A nanobody against a Bifidobacterium RelE/StbE toxin

This site asks a binder to cover greasy side chains while satisfying the charged ones around them. Its helices display leucine, valine and tyrosine among arginines and carboxylates, and a neighbouring strand offers backbone groups for hydrogen bonding. The surface belongs to a type II toxin-antitoxin mRNA interferase toxin of the RelE/StbE family, from Bifidobacterium. All structures and binding outcomes here are computed rather than measured.

The target sequence is: MGRMNLEVRASDEYLLDYRRLVRKHRDTAREIRRIVEEELSETGHVGDDLHPHVLGNSGGVYNGCMEFHAPGNDDVLVLYSPARPHRMVRLRRICTHAELSSGVFEREWPDD

The starting binder, a nanobody of 112 residues, is: EVQLVESGGGLVQAGGSLRLSCVASGITSSLHMLAWYRQPPGNERDWVATIQGSSTVYADSVKGRFTVSRDNAKNTLYLQMNSLEPEDTATYYCWDVYDLIWGQGTLVTVSS

This is the structural model for those sequences.
Amino acid sequence: MGRMNLEVRASDEYLLDYRRLVRKHRDTAREIRRIVEEELSETGHVGDDLHPHVLGNSGGVYNGCMEFHAPGNDDVLVLYSPARPHRMVRLRRICTHAELSSGVFEREWPDD
Amino acid sequence: EVQLVESGGGLVQAGGSLRLSCVASGITSSLHMLAWYRQPPGNERDWVATIQGSSTVYADSVKGRFTVSRDNAKNTLYLQMNSLEPEDTATYYCWDVYDLIWGQGTLVTVSS
């Protein structure tokens, strides 16, 4: 596996999600930043210890996306699409399990 | 240490254009997430736009009129403001989304 920096594209939703997360969970947001910059951007993959997997039936419009849980916070989900044909990773969302299940995404990070 | 310094504010007539700059020292990654906010006189700070790499998202009130860009070689974030309206009168701030650091602001006054 050659190490090449891939293009990273973030959806509008991801950018807004990161903003709402960092205001409430700064350390978790910092870990997501590290993973995006040091793992996804460099290889298109995340470490096996994050247990990345494809959303099957529970992701609604995000079925088919890859998902991992942010380190240190099991209710922070990061959704992305691997850049199969063009070596580009698309960052789709950062959300909670409840949001993903309901399909309703709050403007502020949900209080639970 | 990240430091953010805005410039380019001033008095401009309605319908005019202005380009703001934010020099962001201490940032080394092209994926560093940065934003523009504005604070109209006597009001709270309102989000204007966010950028990460080539990915941008804008508040509805400025879409089509404002454009964010960045020059990574100069560590500078730009806000090109076209078709300015008196309602755009505000102090404009750049914000380091990753580190939660604000600039000092630059005043834009749009006269009718």
């Amino acid at each position: 596996m050659g190490r090449m920096n891939l293009e990273v594209r973030a959806s509008d939703e991801y950018l807004l999600d990161y903003r709402r997360l960092v205001r409430k969970h700064r350390d978790t947001a910092r870990e997501i930043r590290r993973i995006v910059e040091e793992e996804l951007s460099e290889t298109g993959h995340v470490g096996d210890d994050l247990h990345p997997h494809v959303l099957g039936n529970s992701g609604g419009v995000y079925n088919g996306c890859m998902e991992f849980h942010a380190p240190g916070n099991d209710d922070v989900l990061v959704l992305y699409s691997p850049a199969r044909p063009h070596r580009m990773v698309r960052l789709r969302r950062i959300c909670t399990h409840a949001e993903l299940s309901s399909g309703v995404f709050e403007r502020e990070w949900p209080d639970d | 240490e990240v430091q953010l310094v805005e410039s380019g504010g001033g008095l401009v007539q309605a319908g005019g254009s202005l380009r703001l700059s934010c020099v962001a020292s201490g940032i080394t990654s092209s994926l560093h997430m940065l934003a523009w906010y504005r604070q109209p006189p006597g009001n709270e700070r309102d989000w204007v736009a966010t950028i990460q790499g080539s990915s941008t998202v804008y508040a509805d009130s400025v879409k089509g009129r404002f454009t964010v860009s960045r020059d990574n070689a100069k560590n500078t974030l730009y806000l090109q403001m076209n078709s300015l309206e008196p309602e755009d009168t505000a102090t404009y701030y750049c914000w380091d989304v990753y580190d939660l650091i604000w600039g000092q602001g630059t005043l834009v006054t749009v006269s009718s």

Numbering runs sequentially along each chain and follows no antibody scheme. Each mutant is made from the current lead, meaning the best design so far.

The first swap is L31Y in CDR1, where the leucine rests against target Val8 and Glu37. Following L31Y, the complex is predicted to be much less stable, and the starting design stays. The mutant has no reliable bound structure. Plausibly the interface, as it stands, cannot settle around the longer, more polar side chain.

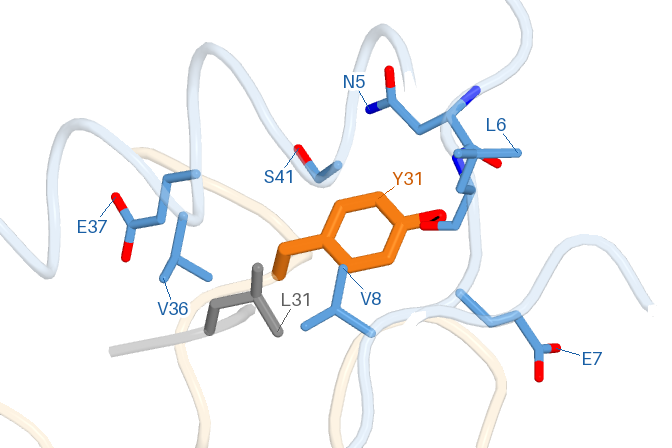
L31Y is shown near target Val8, Glu37 and Ser41, with the old side chain gray, the new one orange and target residues blue. Dashes in these pictures mark polar contacts in a single prediction; the description keeps to bonds found in a majority of the models.

Next is T50S/D99F/L100P. Thr50 in CDR2 grazes target Leu15. In CDR3, Asp99 forms a salt bridge with target Arg33 and a backbone hydrogen bond to Arg26, while Leu100 lies against target Val22 and Arg26. Per the model, the combination probably lowers affinity, and it is dropped. Its binding geometry is uncertain. Removing a carboxylate beside arginines is a reasonable suspect, but the swaps cannot be separated.

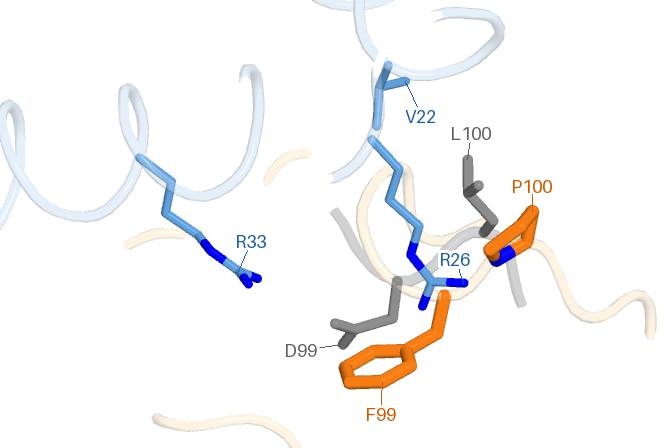
D99F and L100P are overlaid on the lead's pose by target Val22, Arg26 and Arg33.

Y98P replaces a CDR3 tyrosine that leans on target Tyr18 and Arg33. Under Y98P, the interface is expected to become weaker, so the tyrosine stays. No new contacts can be trusted. My reading is that, in this setting, proline does not make up for the lost aromatic packing.

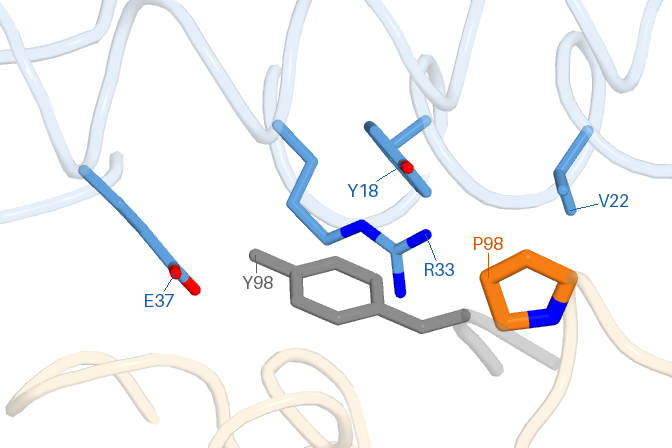
Y98P is superimposed on the lead's pose among target Tyr18, Val22, Arg33 and Glu37.

S29K/S55P/V57R spans CDR1 and CDR2. Binder Ser29 hydrogen-bonds to target Glu37, Ser55 touches target Ala10 and bonds to its backbone, and Val57 covers target Asp12, Leu15 and Leu16. Our model suggests that these swaps hinder recognition, and the lead is unchanged. The mutant cannot be placed with confidence. Positive charges near target carboxylates look attractive, but they may not repay the disturbed hydrogen bonds and packing.

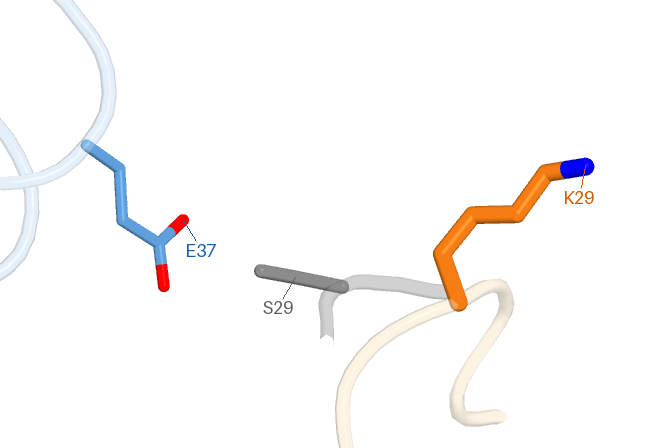
S29K is overlaid on the lead's pose beside target Glu37.

S30H changes a CDR1 serine that makes no persistent contact with the target. The S30H variant is predicted to bind more tightly than the starting design, and it becomes the current lead. The histidine has no steady partner on the target either, so the contacts do not explain the gain.

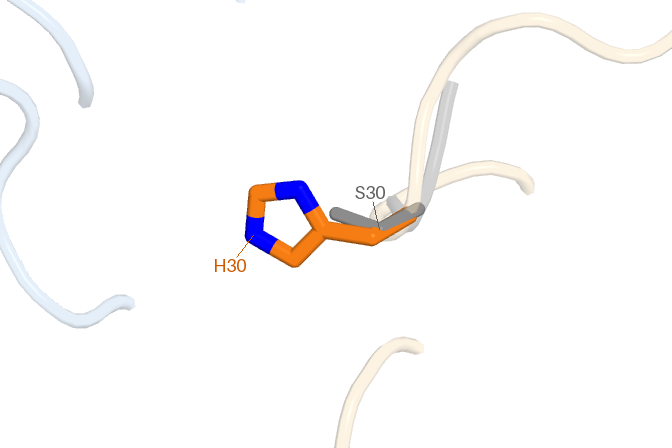
S30H is shown with no target residue close enough to draw.

With His30 carried forward, S29N/L31Y/Y98P alters the serine bonded to target Glu37 and the leucine on target Val8 and Glu37. It also replaces Tyr98, which lies against target Tyr18 and Arg33 and now hydrogen-bonds to Glu37. As modelled, the combination appears to impair binding severely, and it is discarded. No dependable complex emerges, perhaps because so much changes around target Glu37 at once.

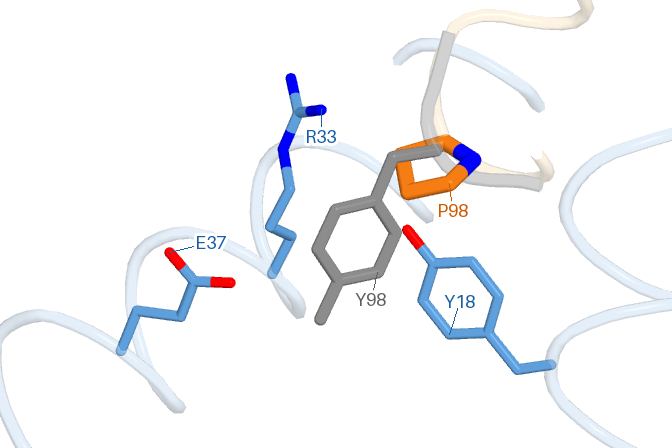
Y98P is laid onto the lead's pose near target Tyr18, Arg33 and Glu37.

L100M exchanges the leucine on target Val22 and Arg26 for another hydrophobic residue. Following L100M, the computed complex is far less stable, and leucine is retained. The methionine's contacts are uncertain. A flexible, unbranched chain may fit this patch less well, though that hardly explains so large a loss.

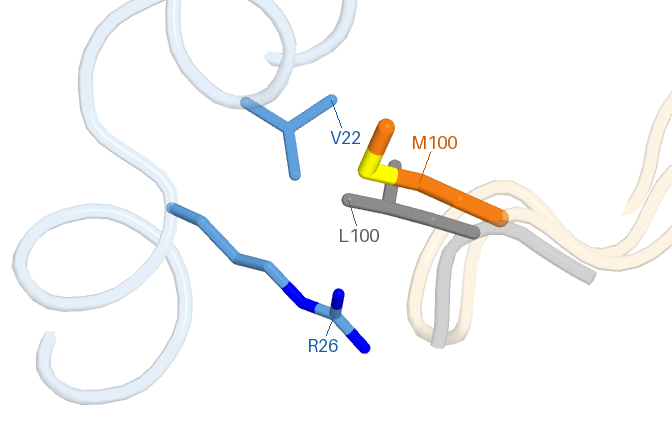
L100M is shown with target Val22 and Arg26.

L31Y is now made alone on the His30 lead, where the leucine still touches target Val8 and Glu37. Per the model, it probably lowers affinity a great deal, and the lead stands. There is no convincing placement, so the neighbouring histidine is apparently not enough to accommodate the ring.

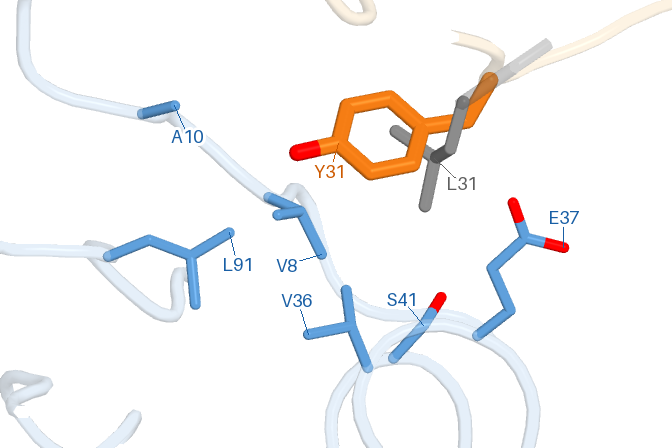
L31Y is overlaid on the lead's pose near target Val8, Glu37 and Ser41.

In Q52K/V57L/V97A, the CDR2 glutamine being replaced brushes target Ala10, Tyr14, Leu15 and Leu91. Binder Val57 sits on target Asp12 and Leu15, and Val97 on target Tyr18. Under these swaps, the interface is predicted to become much weaker, and none is kept. Without a trustworthy structure, I can only suggest that a charge among mostly nonpolar neighbours is costly, as reshaping either valine contact may be.

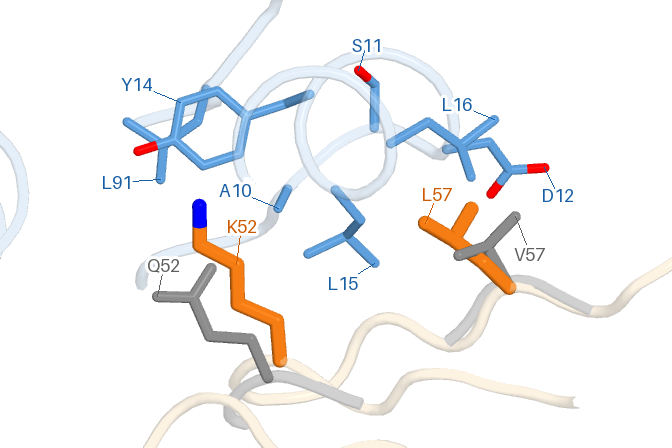
Q52K and V57L are superimposed on the lead's pose by target Ala10, Asp12, Leu15 and Leu91.

S29N by itself puts an amide in place of the hydroxyl that bonds to target Glu37. Our model suggests that this greatly hinders recognition, so the serine remains. The bound arrangement is unresolved. Asparagine can also donate a hydrogen bond, but its different reach may not suit the loop as it sits in this lead.

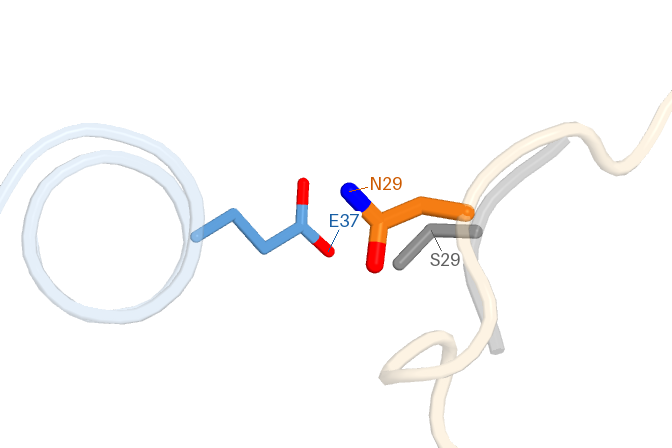
S29N is shown beside target Glu37.

S29V/S55K/V97S replaces the serines bonded to target Glu37 and the Ala10 backbone, along with the valine against target Tyr18. This variant is predicted to bind far less tightly than the current lead and is set aside. Its contacts cannot be assigned, but losing both hydroxyls while making a greasy contact polar could weaken the grip of every CDR.

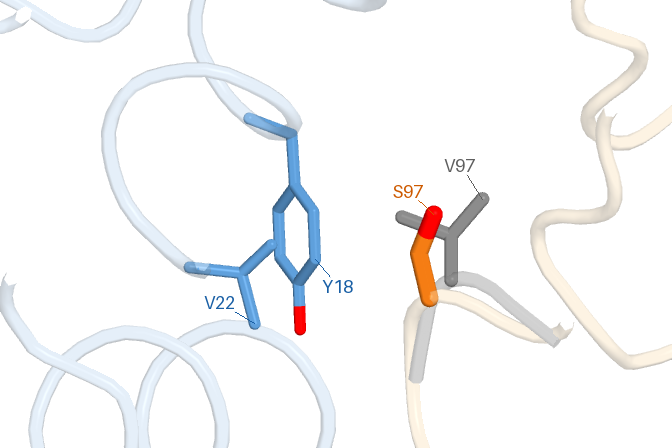
V97S is laid onto the lead's pose beside target Tyr18 and Val22.

Q52I changes only the glutamine that skims target Ala10, Tyr14, Leu15 and Leu91. In the model, it appears to impair binding badly, and the glutamine stays. No reliable geometry results. Hydrophobicity alone is evidently not sufficient here, and isoleucine's branch next to the backbone may be the wrong shape.

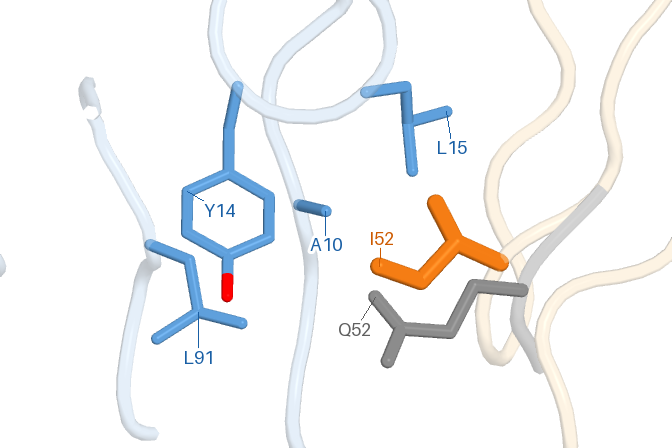
Q52I is overlaid on the lead's pose among target Ala10, Tyr14, Leu15 and Leu91.

S29T/T50A/Y98T alters the serine bonded to target Glu37, the threonine grazing target Leu15, and the tyrosine that meets target Tyr18, Arg33 and Glu37. Following these swaps, the complex is expected to be much less stable, and the lead holds. The model offers no firm placement. Threonine at 98 probably cannot span what tyrosine did, although the other swaps may share the blame.

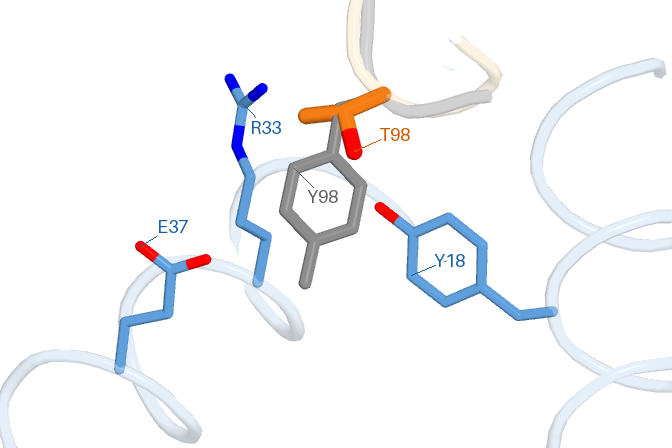
Y98T is superimposed on the lead's pose near target Tyr18, Arg33 and Glu37.

V57L/V97L/D99E adds a carbon each to the valine on target Asp12 and Leu15, the valine on target Tyr18, and the aspartate engaging target Arg26 and Arg33. Per the model, this probably lowers affinity sharply, and the mutant is dropped. New contacts are undetermined. Since each swap preserves chemical character, I infer that size or shape matters at one or more of these positions.

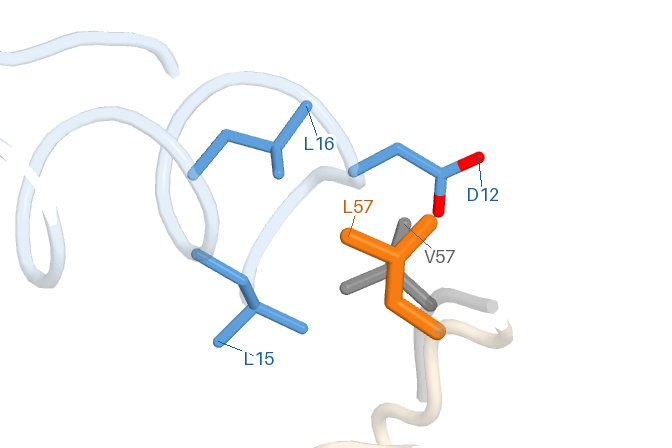
V57L is shown with target Asp12, Leu15 and Leu16.

S29W puts an indole where serine hydrogen-bonds to target Glu37. Under S29W, the modelled interface becomes far weaker, and the lead is unchanged. The tryptophan has no credible bound position, and it may simply be too bulky for this polar contact.

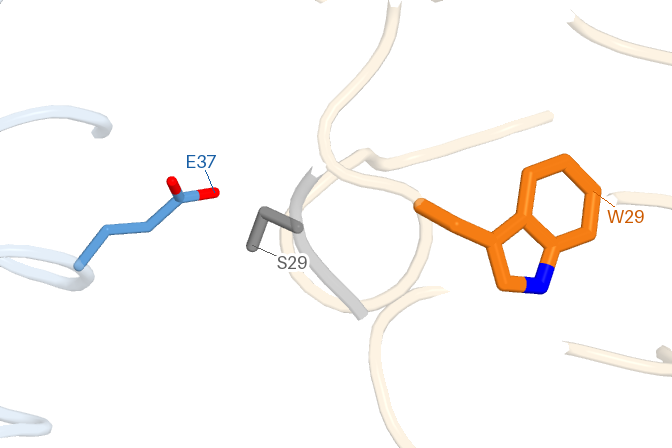
S29W is laid onto the lead's pose beside target Glu37.

T50L/S55Y/L100E changes the threonine near target Leu15, the serine bonded to the backbone of target Ala10, and the leucine on target Val22 and Arg26. Our model suggests that the set strongly hinders recognition, so it is not carried forward. The complex is poorly defined. Tyrosine is unlikely to reproduce serine's short link to the backbone, and glutamate would cover a valine poorly, but neither effect is isolated.

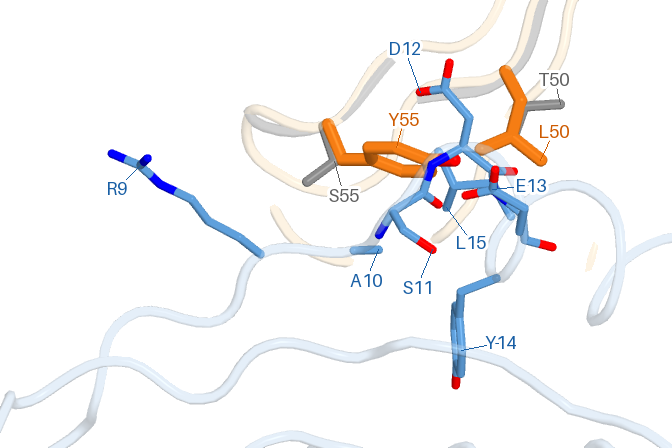
S55Y and T50L are overlaid on the lead's pose near target Ala10, Asp12 and Leu15.

S29N/L31Y/Q52M replaces the serine bonded to target Glu37, the leucine on target Val8 and Glu37, and the glutamine brushing target Ala10, Tyr14, Leu15 and Leu91. This variant is predicted to bind far more tightly than the current lead and takes its place, keeping His30. Asn29 now rests on target Glu37, and Met52 on target Leu15. Tyr31 lies against target Val8 and Ser41 and hydrogen-bonds to the Val8 backbone.

S29N and L31Y each fared very badly alone on the same lead, so the effects are not additive. One possibility is that methionine, nonpolar like isoleucine but unbranched, seats CDR2 in a way that lets the tyrosine reach the target strand. Q52M is never tested alone, however, and the credit belongs to the combination.

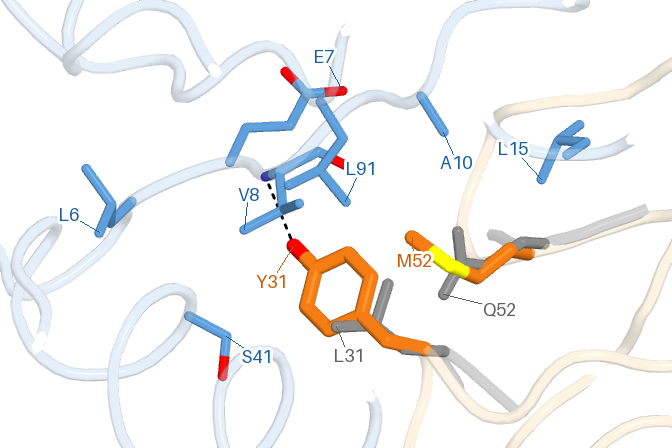
L31Y and Q52M are shown with target Val8, Leu15, Ser41 and Leu91.

On this new lead, L100Y replaces the leucine lying against target Val22 and Arg26. The modelled swap appears to impair binding heavily, and leucine stays. The ring cannot be located reliably. Together with the methionine result, this suggests that the patch prefers a compact, branched aliphatic side chain.

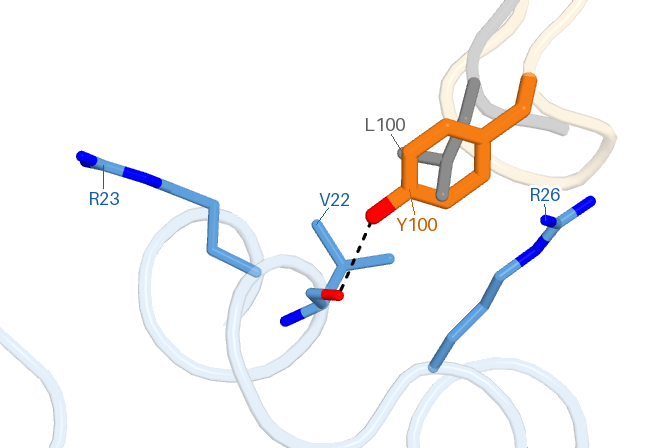
L100Y is shown near target Val22, Arg23 and Arg26.

Y98P is made on the same lead, in which the tyrosine contacts target Tyr18 and Arg33. Following Y98P, the complex is predicted to be more stable, and this mutant becomes the current lead. Pro98 nestles among target Tyr18, Val22, Ala29, Arg30 and Arg33. Over in CDR1, binder His32 gains hydrogen bonds to target Arg33 and Glu37 and also lies against that arginine. In exchange, Met52 leaves target Leu15, Asp99 loses its backbone bond to target Arg26, and Leu100 comes off target Val22.

I suspect that the compact, rigid proline lets CDR3 settle closer to the helical surface and leaves room for His32. The same swap hurt the starting design, so its benefit seems to depend on the changes acquired since.

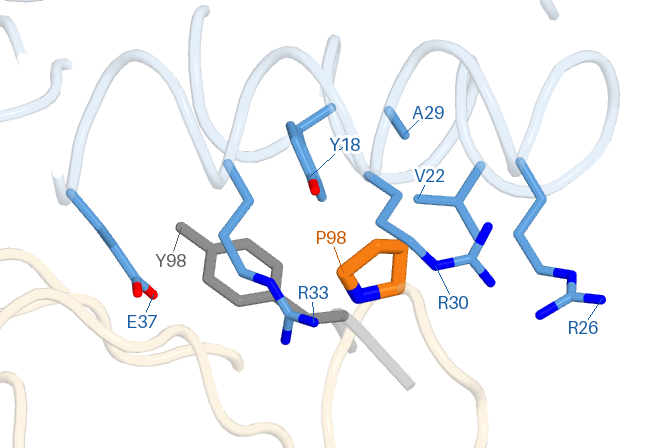
Y98P is shown among target Tyr18, Val22, Ala29, Arg30 and Arg33.

The best design overall is therefore S29N/S30H/L31Y/Q52M/Y98P, which is predicted to bind far better than the start and has a confidently modelled interface.

Its sequence is: EVQLVESGGGLVQAGGSLRLSCVASGITNHYHMLAWYRQPPGNERDWVATIMGSSTVYADSVKGRFTVSRDNAKNTLYLQMNSLEPEDTATYYCWDVPDLIWGQGTLVTVSS

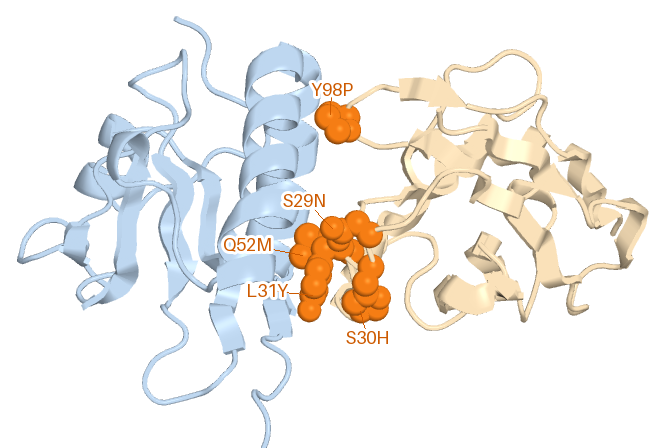
The whole final complex has the target in pale blue and the binder in pale orange, with side chains that differ from the start as orange spheres.

Along the target strand, the predictions favor hydroxyl-bearing side chains that can reach the backbone, with binder Tyr31 at target Val8 and Ser55 at target Ala10. Over the greasy patch they favor nonpolar residues of suitable shape: Met52 on target Leu91, Val57 on target Leu15 and Leu16, framework Trp47 on target Leu16 and Arg19, and Met33, Val97 and Pro98 around target Tyr18. The charged region takes polar partners. Binder Asp96 and Asp99 form salt bridges with target Arg33, Asp99 also pairs with target Arg30, His32 bonds to target Arg33 and Glu37, and Asn29 rests on that glutamate. Histidine at binder position 30 is favored for no visible reason.

The predictions argue against replacing binder Leu100, even conservatively, and against tryptophan at 29 or isoleucine at 52. Mutants that disturb binder Thr50, Ser55, Val57, Val97 or Asp99 also fare poorly, though those swaps come only in groups. Above all, the predictions favor Asn29, Tyr31 and Met52 as a set, and Pro98 once that set is present, so a swap that is disfavored on one lead can be worth trying again when its neighbours change.